Q: What surface does the binder cover on this target, a bacterial twin-arginine translocation pathway signal protein?

Target: MEGPDFTIVPLAPALAKIDYDAYMASIEHLQKTFSRSTSWPREGISAADAVQDMETEQARFQARKSFAYSVLTPDGTRERGCVYVYPSTVPGYDAVVRLWVTKAEYDAGFDAELYTWVIGWVQAKWPFAKVAYPGRAIEWSAWDAMVAASKAAASKTGKTASGAQAQ

Starting binder: LEPLKGFSEEELDALAEKIARIVGPDPEEPNVKLEDVTPTIESVRPLGPAFDGSPVLQIVLRFRYNDDPSRSFDMSVAFTADQLEKLR

Structure prediction before any mutation:
């Protein structure tokens, strides 16, 4: 899949280093992007942890449980960010989409470009009517409250949310 | 297909089938079964290397529908050269 000035490729163990280099160069920036109660990325993430994370993302992709993509430069030498598509457990939403770009790419204005493109891509190519974009269109605190309420309701009916956050 | 120049045409076809089984169909095509399509390798290019320095390749698979080969979709996948050699 190609955008105007990037490509997307499913996350895989082969991409562990290119992904590691991107998020480890952007620790403080990404902690602000995704930080709700956890600190990812952190200093001290090992190469083995990075590979294992990519193995998890590939396994989930293959099982059709969630779909994570690397956003690469056109020449494939650098990762600009990631996009994650998850099924939603929150009533009224079919899917949840998360994305990040590196600090350098954010400062260059790529975050807004990617977000706009992802909205169009998900609307055109995915079988979802309503999609949540936490940390973007919905504040993280508000989204987390909706997820918590959904989990409480599902526990009464025996359903459990599949909400693994790898990045 | 320069990064895979050591593979015969039959080995490339077998590789496409093996990769398709590993990665599954494109999630954007939710009704597609692998038995209903035929994958081929359409392009290969290098990406940034793995932690151990192994070359990493982006492979573009094209899936053509068996009942209508004029219809197709592409999927990109990433493998190390070592992974591809083990599949050979």
């Amino acid at each position: 899949m190609e955008g105007p000035d990037f490509t997307i490729v499913p996350l895989a163990p082969a991409l562990a280093k290119i992904d590691y280099d991107a998020y480890m160069a952007s620790i403080e920036h990404l902690q602000k992007t995704f930080s709700r109660s956890t600190s990812w990325p952190r200093e001290g993430i090992s190469a083995a942890d990075a590979v294992q994370d990519m193995e998890t993302e590939q396994a989930r992709f293959q099982a059709r449980k969630s779909f994570a993509y690397s956003v690469l430069t056109p020449d494939g030498t650098r990762e600009r960010g990631c996009v994650y598509v998850y099924p939603s457990t929150v009533p009224g939403y079919d899917a949840v989409v998360r994305l990040w770009v590196t600090k350098a790419e954010y400062d260059a204005g790529f975050d807004a470009e990617l977000y706009t493109w992802v909205i169009g891509w998900v609307q055109a190519k995915w079988p979802f009517a309503k999609v949540a974009y936490p940390g973007r269109a919905i504040e993280w605190s508000a989204w987390d409250a909706m997820v918590a309420a959904s989990k409480a309701a599902a526990s009464k009916t025996g359903k459990t949310a599949s909400g693994a956050q790898a990045q | 297909l320069e990064p895979l120049k050591g593979f015969s045409e039959e080995e490339l076809d077998a590789l496409a089938e093996k990769i398709a089984r590993i990665v599954g169909p494109d999630p954007e095509e939710p009704n597609v079964k692998l038995e209903d399509v035929t994958p081929t390798i359409e392009s290969v290019r290098p990406l940034g290397p793995a932690f151990d320095g192994s070359p990493v390749l982006q492979i573009v698979l094209r899936f053509r529908y068996n009942d209508d080969p004029s219809r197709s979709f592409d999927m990109s996948v990433a493998f190390t050269a070592d992974q591809l050699e083990k599949l050979r």

A: It spans helices, strands and loops, including a largely nonpolar patch around target Y20 and an aromatic cluster of target F61, F67 and W126. Every structure and binding outcome discussed here is computed, not measured.

Q: Binder E28 hydrogen-bonds to target W121 and packs against it, K125 and W126. L47 rests on target L72 and G76, and A78 on target L15. Are E28Q, L47D and A78L favourable together?

A: No, they are predicted to be very unfavourable, with no reliable placement of the binder. Aspartate may suit L47's nonpolar site poorly, or leucine may crowd position 78.

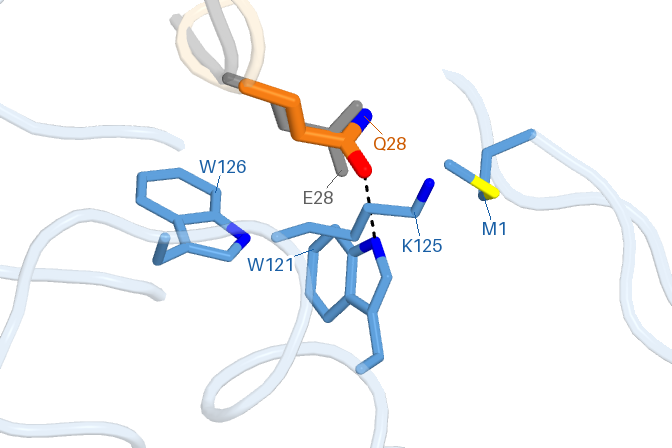
E28Q beside target W121, K125 and W126, with the old side chain gray, the new orange and target residues blue. The close-ups each come from a single predicted structure, whose polar contacts are dashed; the text counts only contacts that most of the models share.

Q: Binder P25 grazes target R64, R45 hydrogen-bonds to target T7 and the P74 backbone, and T80 contacts target A14. Is P25E, R45N, T80I an improvement or a regression?

A: Neither; it is predicted on par with the start. E25 gains a backbone hydrogen bond to target R64 and I80 keeps A14, while N45 loses its bonds and binder M75 leaves target F61. R45's bonds may be dispensable, or their loss offset.

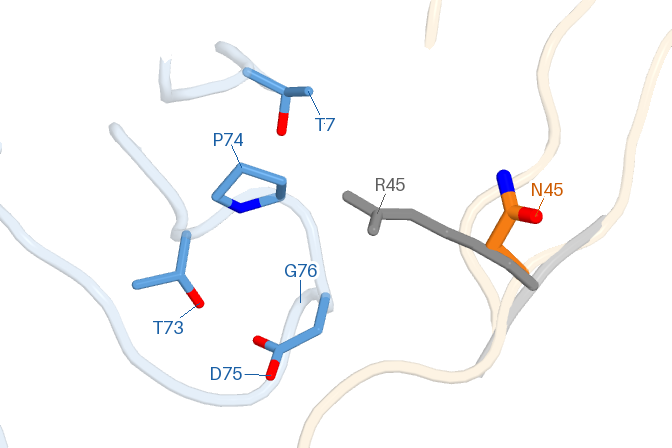
R45N near target T7 and P74.

Q: Binder F51 nestles among target A16, K17, Y20, A47, A50 and V51. Binder A50 skims target A14 and K17, and S76 contacts V9. Would A50W, F51D and S76Y give a firmer hold?

A: No, a far weaker one is predicted, and the binding position is uncertain. Burying a charge in F51's hydrophobic pocket is probably costly, though the two bulky additions could also interfere.

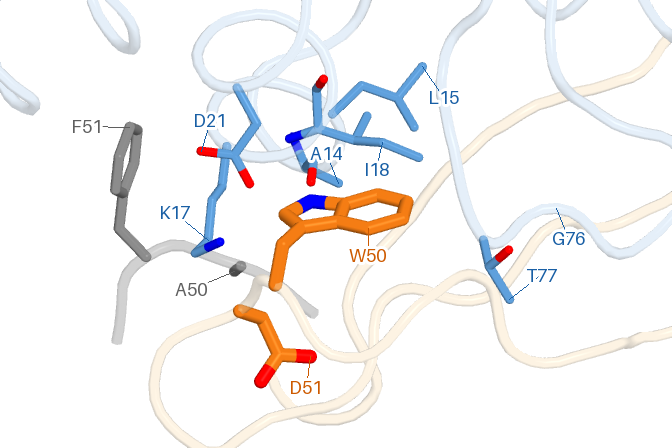
F51D and A50W laid onto the earlier pose, near target A14, K17 and I18.

Q: Binder P27 sits against target F61, F67 and W126. Where does P27V stand when combined with P25R, by target R64, and F51N in the pocket?

A: Far behind the start in the predictions, with no dependable pose. Small, polar asparagine seems a poor replacement for a buried ring, and removing two prolines may loosen the loop.

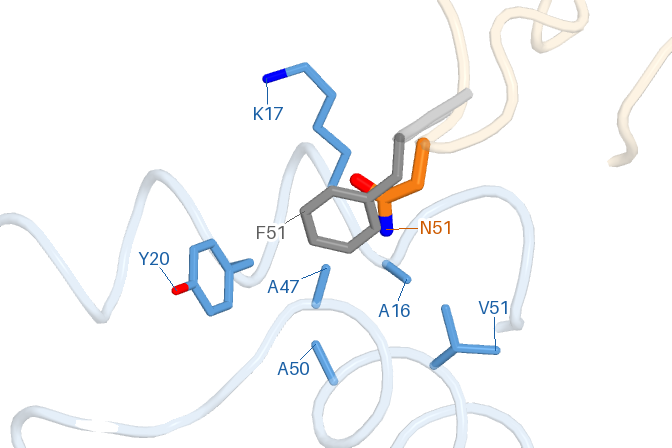
F51N among target A16, K17, Y20 and V51.

Q: Is a design with E28R, F51V and S76T worse? These alter the contacts with target W121, the pocket and V9, respectively.

A: Yes, it is predicted to be much worse. Binder V51 reaches only target A16, K17 and V51, R28 loses W121, and T76 only brushes V9 and its neighbours. Other contacts shift too. Valine is hydrophobic but probably too short to fill the pocket.

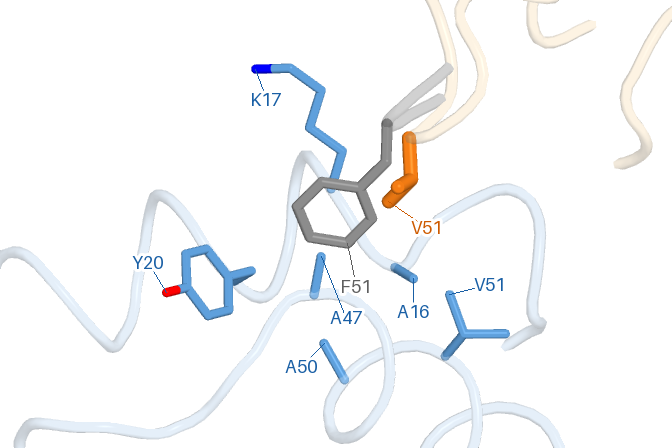
F51V with target A16, K17, Y20 and V51.

Q: Binder I22 makes a backbone hydrogen bond to target Q62, while P27 and E28 meet the aromatic cluster. Is I22K, P27R, E28D favourable?

A: It is predicted to be neutral. K22 loses the bond, the shorter D28 makes no lasting contact, and M75 leaves target F61. R27 keeps all three aromatic partners and hydrogen-bonds to target Y69. Arginine lies well against rings, which may compensate.

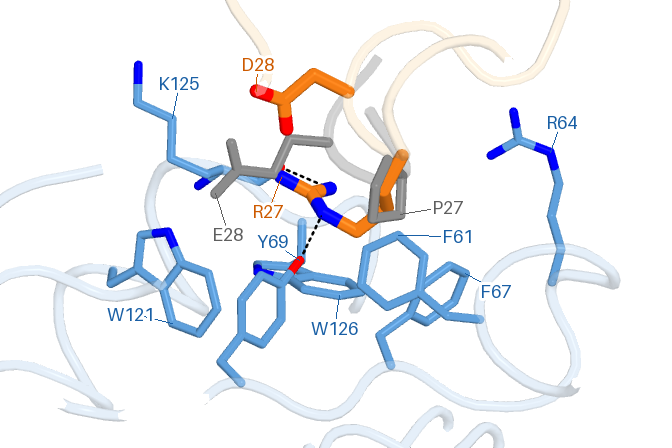
P27R and E28D near target F61, F67, Y69 and W126.

Q: Binder P49 lightly touches target K17, F51 fills the pocket, and A78 meets target L15. Improvement or regression for P49T, F51A and A78S?

A: A large predicted regression, without a trustworthy pose. Alanine would leave the pocket mostly empty, a plausible cause, although it is not tested alone.

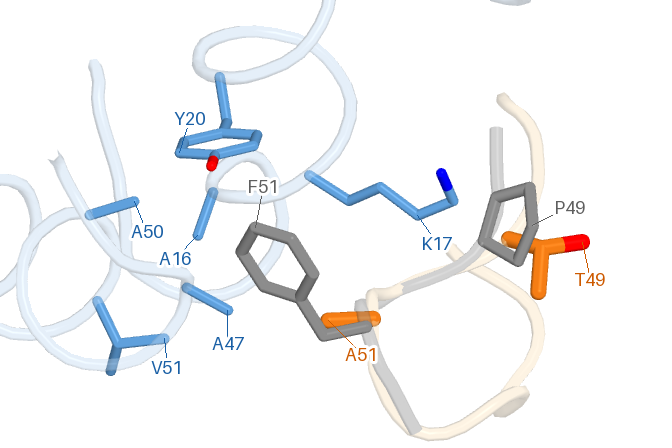
F51A and P49T near target A16, K17 and Y20.

Q: Binder V23 grazes target F61 and Q62, P27 lies on the aromatic cluster, and V56 contacts target A14. Would V23G, P27Y and V56I hold more firmly?

A: No, far less firmly, as modelled. I56 keeps A14, but G23 loses contact and Y27 trades target F61 for Y69. Binder E28 and M75 also lose target W126 and F61. Glycine may destabilise the helix, or the rigid tyrosine ring may fit awkwardly.

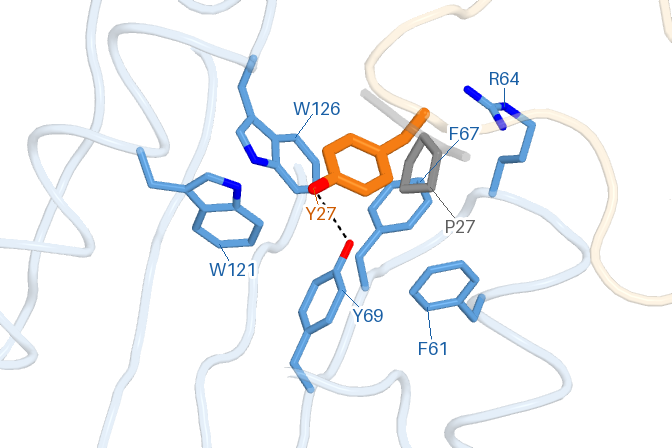
P27Y beside target F61, F67, Y69 and W126.

Q: Where does R45H, V77L, F79Q stand? R45 bonds to target T7 and P74, while V77 and F79 only skim target V9 and A14, respectively.

A: Level with the start, by prediction. H45 makes no stable contact and the other two remain peripheral, again suggesting that R45's bonds are dispensable.

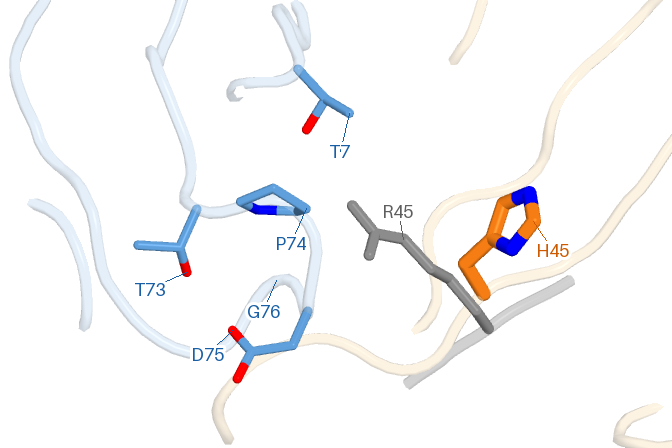
R45H near target T7 and P74.

Q: Is R45A, A50K, F79L worse? Besides R45's bonds, this changes light contacts with target A14 and K17.

A: Yes, predicted binding is worse. A45 loses the bonds, while K50 and L79 remain marginal. Other designs tolerate losing those bonds, so contacts alone do not explain this. Repulsion between binder K50 and target K17 is one possibility.

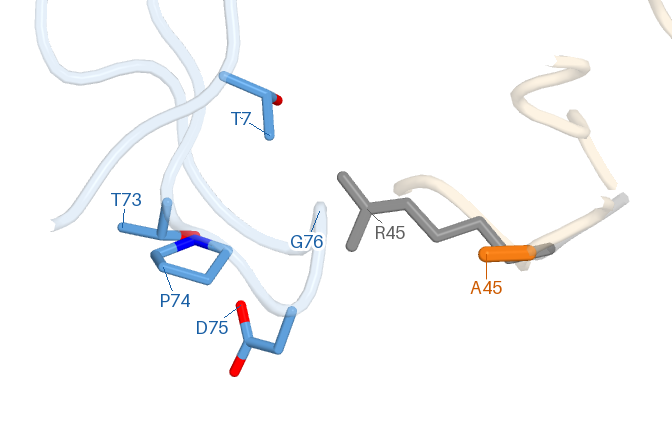
R45A near target T7 and P74.

Q: Binder P25 and P49 brush target R64 and K17, and S76 rests on V9. Are P25D, P49K and S76Q favourable?

A: The predicted effect is neutral. D25 and K49 stay at the fringe, and Q76 swaps V9 for a hydrogen bond to the target M1 backbone. Gains and losses elsewhere may cancel out.

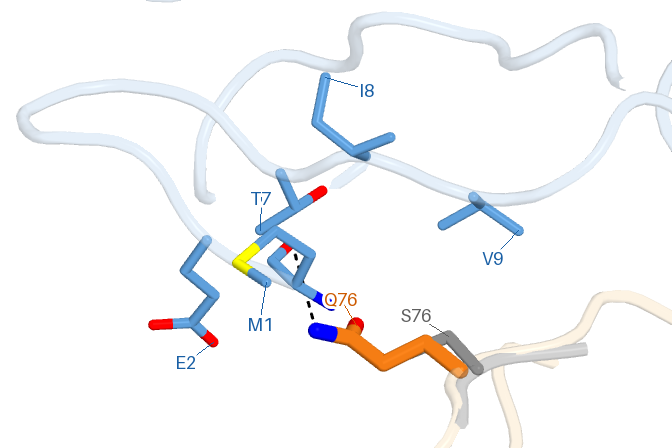
S76Q near target M1 and V9.

Q: Is E28S, P49L, F51Y an improvement or a regression? The old residues meet target W121, K17 and the pocket, respectively.

A: A large regression is predicted. Y51 lies outside the pocket, on target P13 and A14, L49 meets I18, and S28 loses W121. Binder G48 also loses its backbone hydrogen bond to target G76. The pocket may not accommodate tyrosine's hydroxyl, though the other substitutions could contribute to the shift.

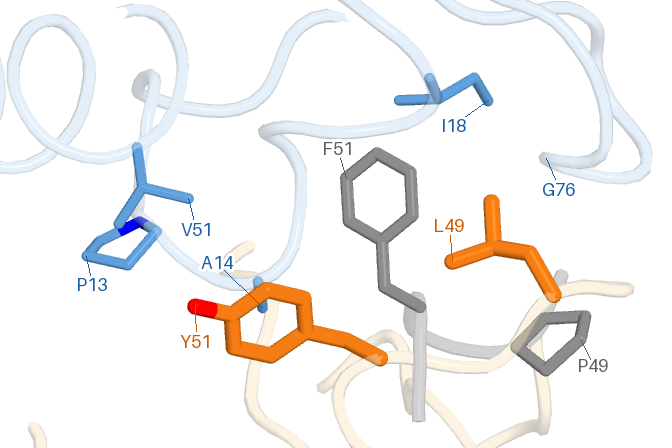
F51Y and P49L, with the old binder laid onto the new pose, near target P13, A14 and I18.

Q: Binder D26 grazes target R64, Q83 grazes A14, and Y65 has no consistent contact. Would D26S, Y65H and Q83E hold more firmly?

A: Yes, more firmly in the predictions, and this becomes the best design so far. S26 still only brushes target R64, E83 skims P13 and A14, and H65 stays off the interface, so the contacts leave the gain unexplained.

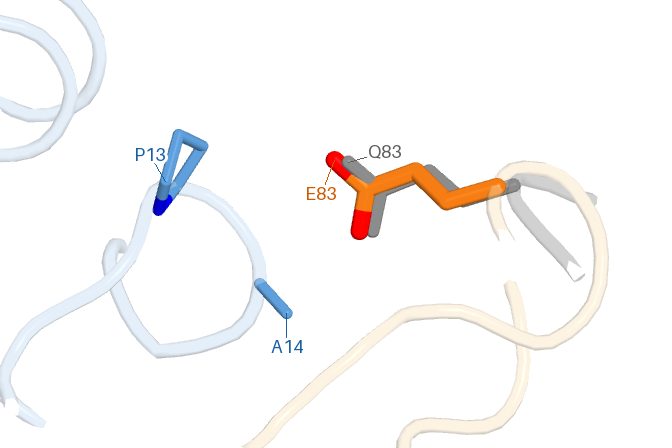
Q83E near target P13 and A14.

Q: Keeping those three, where does I22V, L47I, Q58R stand? Binder I22 bonds to target Q62, L47 covers L72 and G76, and binder Q58 contacts target V9.

A: It is predicted level with the best design so far and is not kept. V22 loses its bond, I47 retains only G76, and binder G48 loses its backbone bond. R58 hydrogen-bonds to target T7 and the P74 backbone, taking T7 over from R45, which may balance the losses.

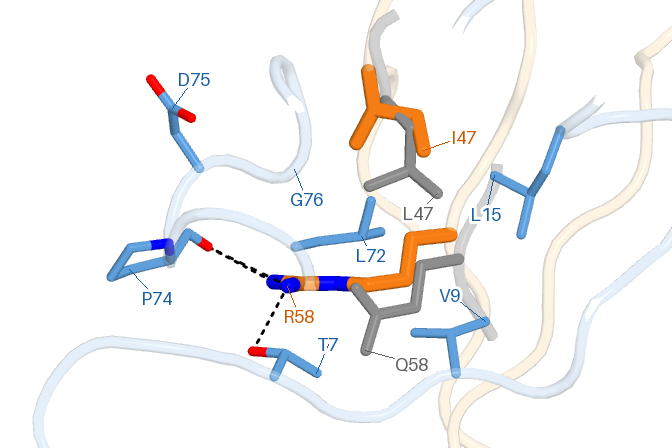
L47I and Q58R near target T7, L72, P74 and G76.

Q: Is L47F, Q58T, F79W worse than the best design so far? The old residues touch target L72 and G76, V9 and, faintly, A14.

A: Yes, it is computed to be worse. F47 adds target I18 to its partners, but T58 only grazes V9 and L72, and W79 remains peripheral. Threonine may be too short to cover V9, or the larger rings may cause strain.

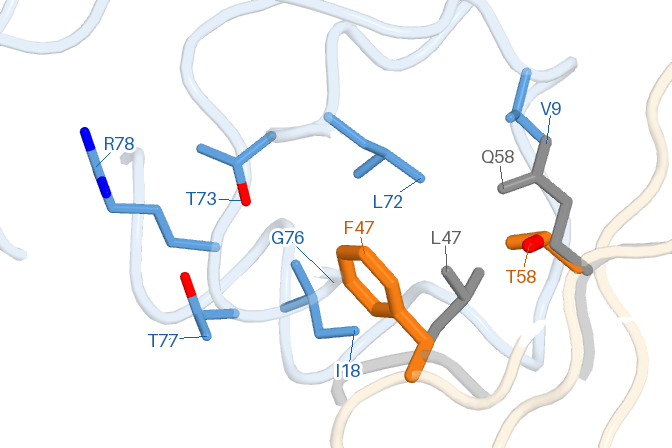
L47F and Q58T near target V9, I18 and L72.

Q: Binder G6 and I19 have no regular target contact, and binder Q58 lies against target V9. Are G6S, I19M and Q58E favourable additions to the best design so far?

A: Yes, they are predicted to be favourable and are kept. E58 retains V9, while S6 and M19 stay off the interface. Binder I22 now packs against target Q58, and V23 rests on F61 and forms a backbone hydrogen bond with Q62. The first helix may be better seated, but no single substitution can be credited.

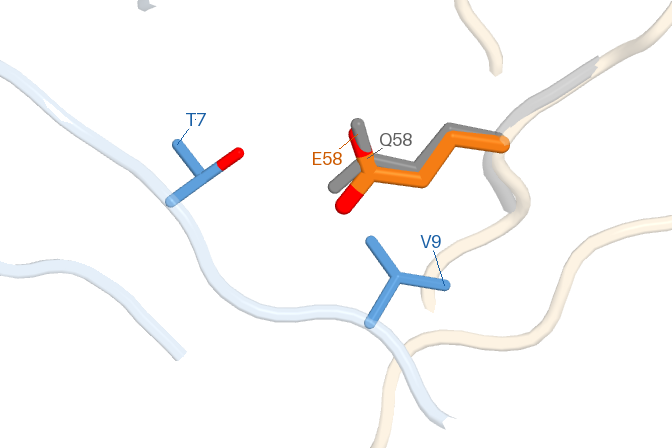
Q58E beside target T7 and V9.

Q: Which design is best overall?

A: The one carrying G6S, I19M, D26S, Q58E, Y65H and Q83E. It is predicted to bind far better than the start, with a confidently modelled interface.

Final binder: LEPLKSFSEEELDALAEKMARIVGPSPEEPNVKLEDVTPTIESVRPLGPAFDGSPVLEIVLRFRHNDDPSRSFDMSVAFTADELEKLR

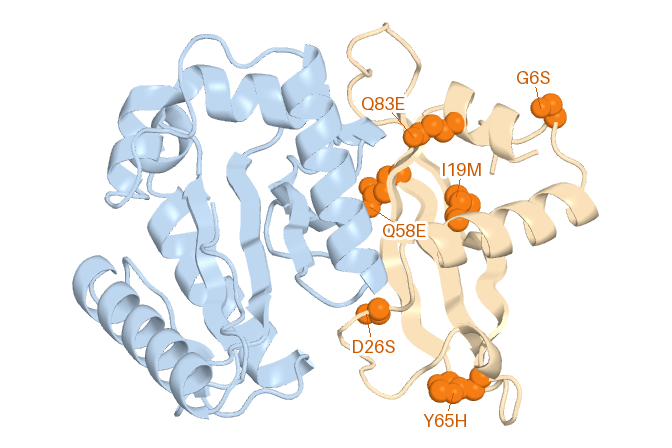
The whole final complex, with the target pale blue, the binder pale orange and side chains that differ from the start as orange spheres.

Q: What does this target want from a binder?

A: Above all, the predictions favour phenylalanine at binder position 51, in the pocket by target Y20. Every design replacing it, whether with a smaller, polar or charged residue or with tyrosine, fares far worse, though always alongside other substitutions.

They also favour proline at binder 27 against the aromatic cluster, with arginine apparently tolerated, and leucine at 47 over target L72 and G76. The best design has glutamate at 28 bonding to target W121, glutamate at 58 along V9, small residues at 76 and 78, and nonpolar I22 and V23 seating the first helix. Binder R45's hydrogen bonds look less essential.

With less certainty, the predictions argue against glycine at binder 23, tyrosine at 27, aspartate at 47 and added bulk at 50 or 78, each seen only in combinations that fall behind.